Interviewer: The target is an ArsR/SmtB family metalloregulator, a transcription factor from Paenibacillus. Its site is a largely helical surface, with hydrophobic side chains bordered by charged ones.

Target sequence: MKILLTLEKTANIFKLMGDKNRLTILCLLREKELCVCEIVDFLQTSQSNISQHMRKLKDGGLVKESKRGQWVHYSLTEEFEYFNELIDTLPADIKKDLDQLKPKCTC

Starting minibinder, 85 residues: GLSEEEIMFIVIAQLYREAERQAYRIVNGDEEVNKKEFWKVMDEAMKLLDKIPDPEIAEKVLDLGMEVADEIIEEAKKEKAKRAQ

Modelled complex:
């Protein structure tokens, strides 16, 4: 039971990472929490597109909202941070094969 | 060795990575998945899954990994079609 539940969550995380914009957003959020306007400034796509991606990431459990005064900011969830740590702890020969799973921030 | 949890994670991650590679090819010029390249990754994945004693679990891992790959490839085909407009 636990293994199957974890497996389905893992697959869903990878599905969400399969979009270049969502992958870039996750890369940016690894550096610091950001608001939508800051994310739009880094990506060359519409604010409505970014908002749709943020909805998907939030619904999937990869990002969470926090309020800083009047503004909503996004940060990574503990679950997704654990997912990233799991990649980092794999044996070196396997990790080398998986290096492209970690988003690179090119901003 | 690798735990069953690690094997499951690696198999899905390997299929994800190969799907991303094929998606890049589709968007940047090629119209079809290179089946030979994808088959190589499938073969490596099945070798890892042989270490899982319960074949029902191994089948579900492969099915989920293929779902990830299929979704990524289908999204790439949609992106390619959109850019061609």
């Amino acid at each position: 039971m636990k293994i199957l539940l974890t497996l389905e969550k893992t697959a869903n995380i990878f599905k969400l990472m399969g979009d270049k914009n969502r992958l870039t957003i996750l890369c940016l959020l690894r550096e610091k929490e950001l608001c939508v306007c800051e994310i739009v400034d880094f990506l060359q796509t519409s604010q409505s597109n970014i908002s749709q991606h943020m909805r998907k990431l939030k619904d999937g459990g990869l990002v969470k909202e926090s309020k800083r005064g009047q503004w909503v900011h996004y940060s990574l969830t503990e679950e997704f941070e654990y997912f990233n740590e799991l990649i980092d702890t794999l044996p070196a020969d396997i990790k080398k094969d998986l290096d492209q799973l970690k988003p690179k921030c090119t901003c | 060795g690798l735990s069953e949890e690690e094997i499951m994670f690696i198999v899905i991650a390997q299929l994800y990575r190969e799907a991303e590679r094929q998606a890049y090819r589709i968007v940047n010029g090629d119209e079809e998945v290179n089946k030979k390249e994808f088959w190589k990754v499938m073969d490596e994945a099945m070798k890892l899954l042989d270490k899982i004693p319960d074949p029902e679990i191994a089948e579900k891992v492969l099915d989920l990994g293929m779902e990830v790959a299929d979704e990524i490839i289908e999204e790439a085909k949609k992106e390619k079609a959109k850019r061609a407009q």

How do they meet?

Designer: The binder's first helix lies against target Phe14, Leu90 and their neighbours, while its third runs along target Leu7, Ala11 and Lys15. All structures and outcomes here are computed, not measured. Each variant is built from and compared with the reference, the best design so far.

Interviewer: Does Ile10→Met with Ile12→Val improve recognition of the target?

Designer: No, predicted recognition worsens. In the first helix, Met10 keeps isoleucine's contacts with target Leu90 and Ile94. The shorter Val12 retains target Phe14 but trades Leu7 for Thr10, and binder Leu64 loses target Ala11. Either replacement could be responsible.

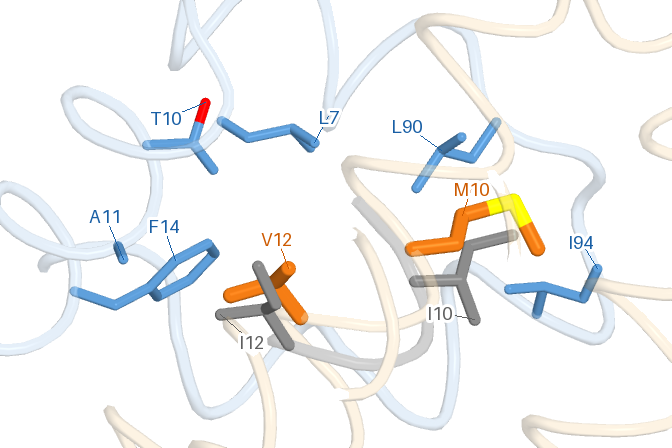
Ile10→Met and Ile12→Val, with old side chains gray, new ones orange, and target residues including Leu7, Phe14, Leu90 and Ile94 blue. Each close-up shows one of several predicted models, with close polar atoms joined by dashes; the text counts only contacts that most of the models share.

Interviewer: Say whether Ala19→Gly raises binding.

Designer: It doesn't; predicted binding is about flat. Neither residue makes a steady target contact from this first-helix position. Binder Ile12 gains target Thr10 and binder Lys60 gains target Leu7, without evident benefit, so alanine stays.

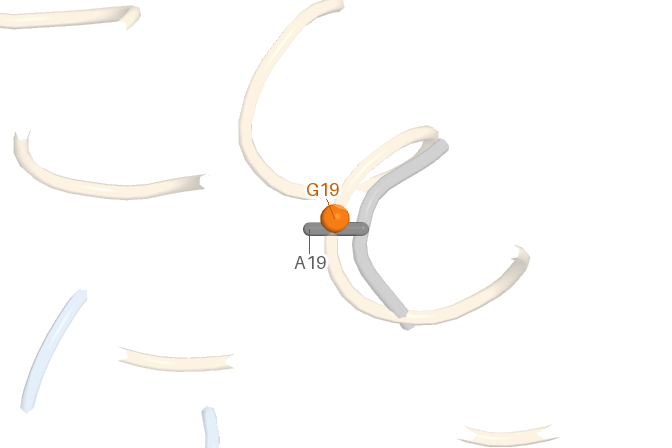
Ala19→Gly, with no target residue close enough to draw.

Interviewer: Does Glu59→Asp do anything to binding at all?

Designer: Not really, it's predicted to be neutral. This third-helix side chain shortens but keeps its charge, and neither version engages the target. The reference is unchanged.

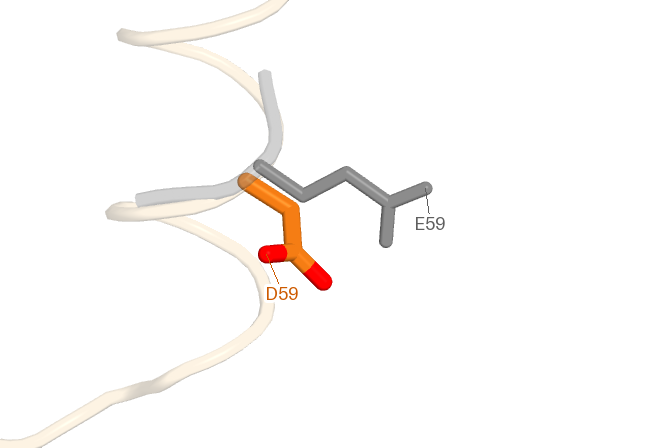
Glu59→Asp, with no target residue nearby.

Interviewer: How should Glu20→Tyr with Lys60→Ile rank?

Designer: Far below the reference in predicted binding. Glu20, in the first helix, originally rests against target Gly18, and Lys60, in the third, against target Leu4. With both charges removed, the binder has no reliable placement, so I can't describe new contacts or divide the blame.

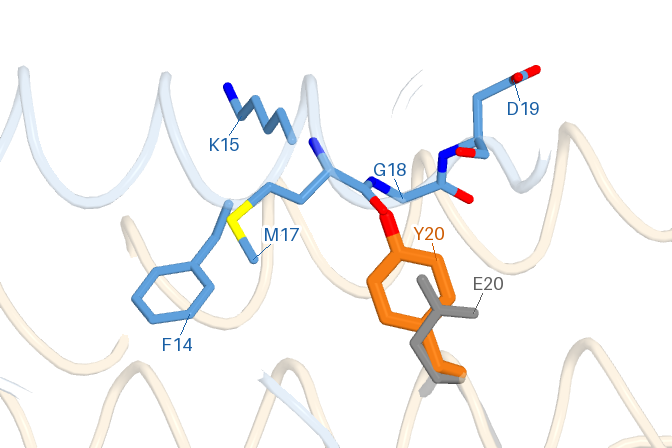
Glu20→Tyr, overlaid on the reference pose near target Phe14, Met17 and Gly18.

Interviewer: What's the effect of Glu71→Arg with Ile72→Leu?

Designer: Negative, and strongly so in the prediction. In the reference, these third-helix residues touch target Lys15 and Gly18 respectively. Arginine might repel that lysine, but the variant's pose is uncertain, and leucine's different branching could also matter.

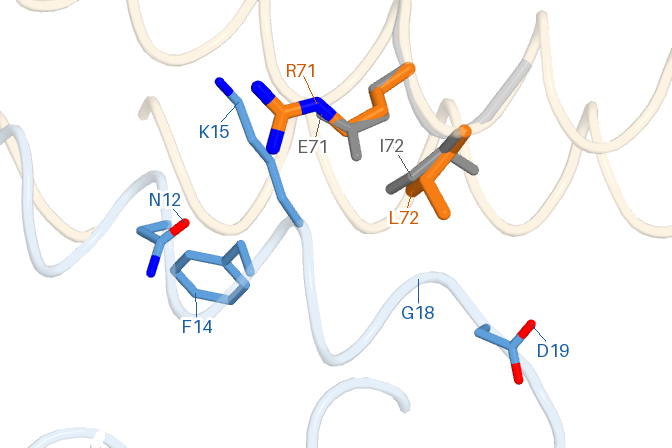
Glu71→Arg and Ile72→Leu, overlaid on the reference pose near target Phe14, Lys15 and Gly18.

Interviewer: Does Val61→Phe confer better recognition?

Designer: No, modelled recognition worsens. Both side chains reach from the third helix to target Leu7, so the contacts don't explain the drop. The ring may be too bulky for a space that suits valine.

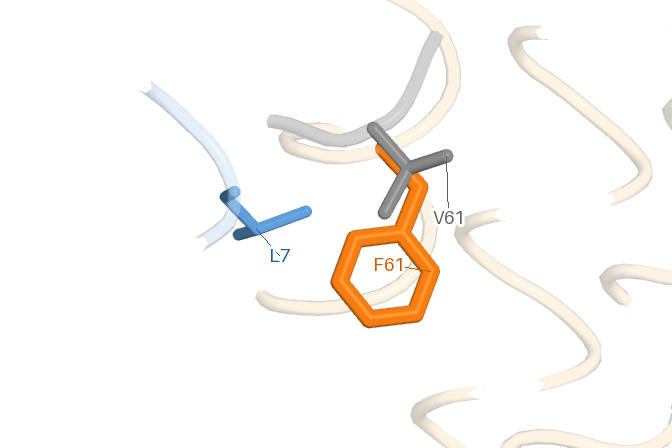
Val61→Phe beside target Leu7.

Interviewer: Tell me whether Glu20→Phe raises binding.

Designer: It doesn't; it sharply lowers predicted binding. Where glutamate sits against target Gly18, phenylalanine leaves no dependable pose. One replacement here is enough to do harm, perhaps because the position needs glutamate's charge or flexible reach.

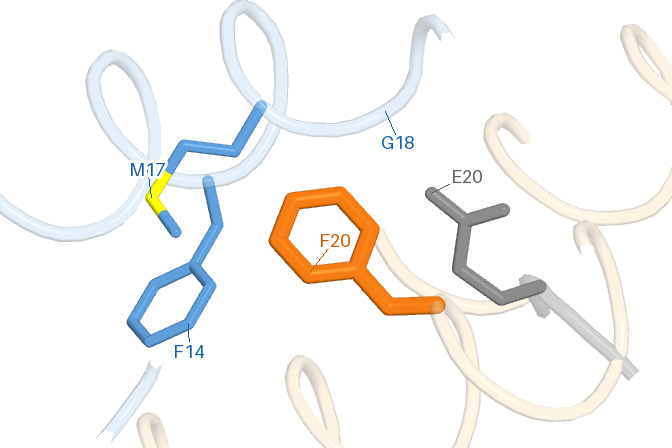
Glu20→Phe with target Phe14, Met17 and Gly18.

Interviewer: Does Tyr16→Leu affect binding at all?

Designer: Yes, it's predicted to weaken it greatly. From the first helix, Tyr16 nestles against target Phe14, Met17 and Leu101 and hydrogen-bonds to the Met17 backbone. The leucine variant can't be placed with confidence. Leucine has neither ring nor hydroxyl, which suggests hydrophobicity alone is insufficient here.

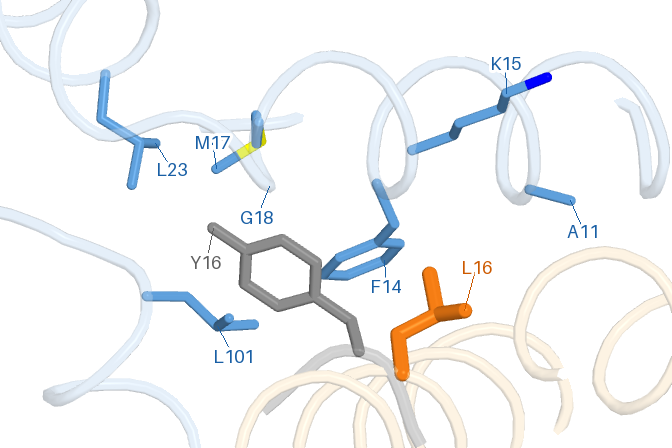
Tyr16→Leu among target residues including Phe14, Met17 and Leu101.

Interviewer: Where does Ile10→Ser with Lys60→Val rank?

Designer: Far below the reference, as computed. Ile10 normally covers target Leu90 and Ile94, and Lys60 touches target Leu4; the variant has no trustworthy pose. Small, polar serine probably suits that hydrophobic patch poorly, though its effect can't be separated from valine's.

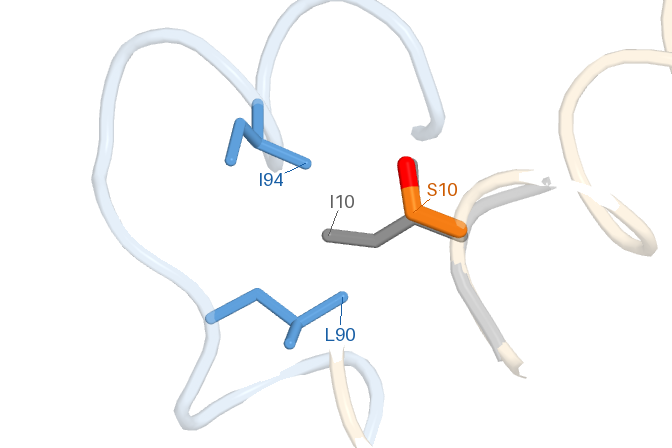
Ile10→Ser, overlaid on the reference pose beside target Leu90 and Ile94.

Interviewer: What does Gly65→Ala do to binding?

Designer: Positive, by prediction, and this variant becomes the reference. Neither residue steadily touches the target from this third-helix position, but contacts shift elsewhere. Binder Ile10 moves from target Ile94 to Pro91, binder Ala13 moves from target Leu98 to Leu90, and binder Ile12 gains target Thr10. Alanine favors helices more than glycine does, so it may steady the binder.

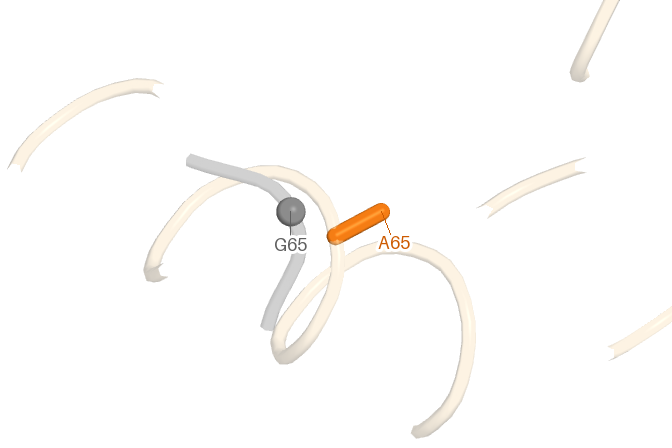
Gly65→Ala, with no target residue within drawing range.

Interviewer: Does Phe9→Lys with Glu20→Pro improve recognition?

Designer: No, predicted recognition is far worse. In the reference's first helix, Phe9 fills a pocket of target Thr10, Phe14, Phe83, Leu86, Ile87 and Leu90, while Glu20 now touches target Leu101. The variant has no convincing placement. Lysine would bury a charge and proline could disrupt the helix; either might suffice.

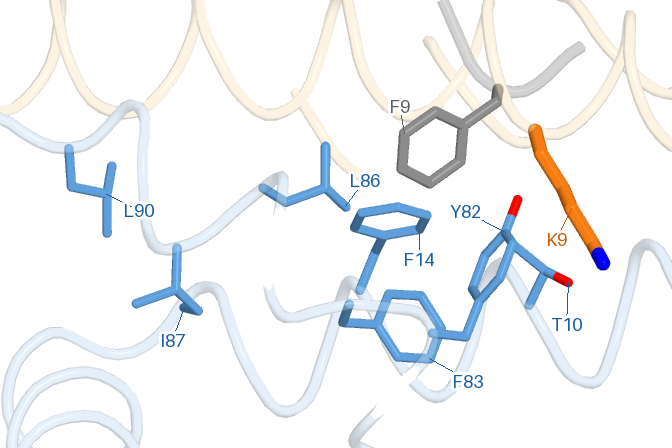
Phe9→Lys among target residues including Phe14, Phe83, Ile87 and Leu90.

Interviewer: Say whether Met46→Glu with Lys51→Glu raises binding.

Designer: It does in the prediction, and both join Ala65 in the reference. These second-helix positions have no lasting target contact before or after, so contacts offer no explanation. The added negative charge might help indirectly, but neither replacement can be credited alone.

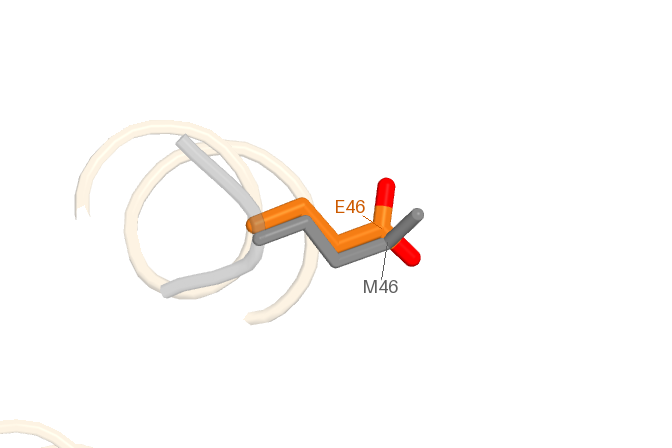
Met46→Glu, with no target residue close enough to show.

Interviewer: Does Met8→Ala do anything to binding?

Designer: Yes, it strengthens modelled binding and is carried forward. In the reference's first helix, Met8 leans on target Leu7. Alanine only grazes that leucine, and binder Ile12 loses contact with it. Reduced contact doesn't explain a gain, though a small, helix-favoring residue may let the surfaces settle together more easily.

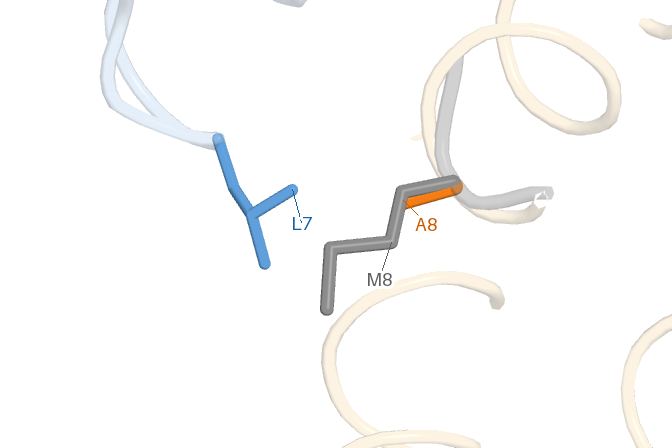
Met8→Ala beside target Leu7.

Interviewer: How should the Leu64→Val variant be ranked?

Designer: Far below the reference in expected binding. From the third helix, leucine spans target Leu7, Glu8 and Ala11, whereas valine misses Glu8. Although binder Arg17 gains target Leu101, binder Ala13 loses target Leu90. Also gone are binder Glu6's hydrogen bond to the target Met1 backbone and binder Arg21's salt bridge to target Asp97. Valine's shorter reach and lower helix preference may unsettle the wider interface.

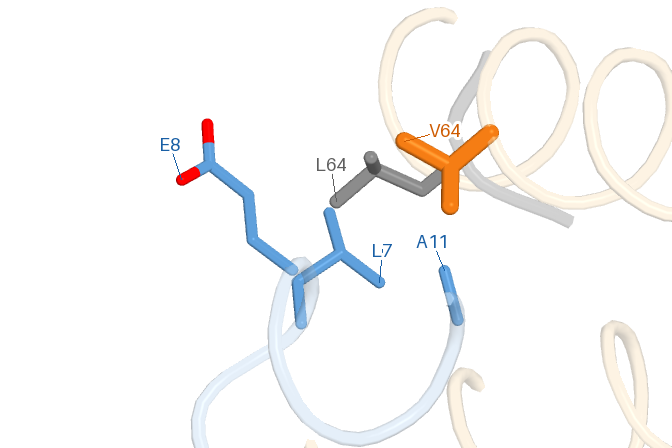
Leu64→Val with target Leu7, Glu8 and Ala11.

Interviewer: What's the effect of Glu20→Ala?

Designer: Negative, with a large predicted loss. Glutamate contacts target Gly18 and Leu101 in this reference, while alanine merely brushes target Ile94. The same Glu6 hydrogen bond and Arg21 salt bridge disappear, and binder Phe9 loses target Ile3. Since small alanine and bulky phenylalanine both fare badly, crowding alone is an unlikely explanation; glutamate's length and charge probably matter.

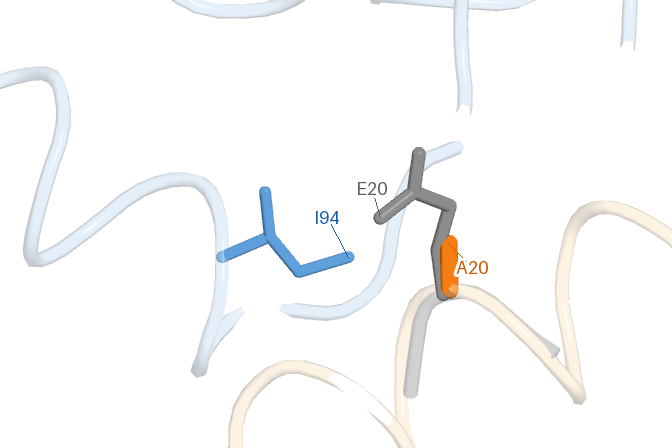
Glu20→Ala near target Ile94, with the old binder overlaid on the new pose.

Interviewer: Does Glu71→Lys confer improved recognition?

Designer: No, computed recognition worsens. Both side chains lie against target Lys15, but binder Glu20 loses target Gly18. Placing like charges together is a plausible cost, consistent with the variant containing Arg71.

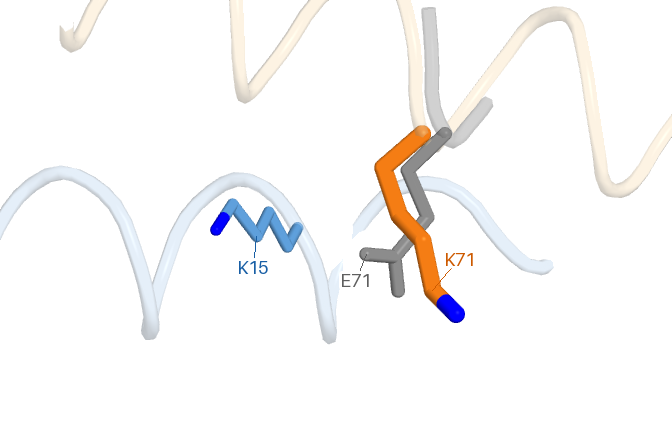
Glu71→Lys beside target Lys15.

Interviewer: Which design comes out best overall?

Designer: The one carrying Met8→Ala, Met46→Glu, Lys51→Glu and Gly65→Ala. Its predicted binding is far better than the starting design's, and its interface is modelled with confidence.

Final sequence: GLSEEEIAFIVIAQLYREAERQAYRIVNGDEEVNKKEFWKVMDEAEKLLDEIPDPEIAEKVLDLAMEVADEIIEEAKKEKAKRAQ

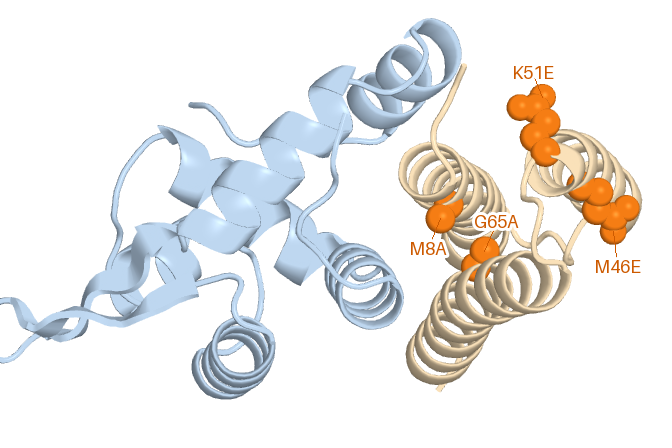
The final complex, with the target pale blue, the binder pale orange, and side chains that differ from the start as orange spheres.

Interviewer: So what does this target want from a binder?

Designer: The predictions favor an aromatic core on the binder's first helix: Phe9 in the hydrophobic pocket beside target Phe14, and Tyr16 bonding to the target Met17 backbone. They favor glutamate at binder position 20, and the best design also pairs Arg17 and Arg21 with target Asp97. On the third helix, they favor compact Val61 and longer Leu64 against target Leu7, with acidic Glu67 and Glu71 facing target Lys15.

The predicted gains come from the margins and beyond: alanine at binder positions 8 and 65, and glutamates at 46 and 51 together. Single replacements argue against leucine at 16, phenylalanine or alanine at 20, phenylalanine at 61, valine at 64 and lysine at 71. Polar or charged residues at 9 and 10 also look unfavorable, though that evidence comes only from paired replacements.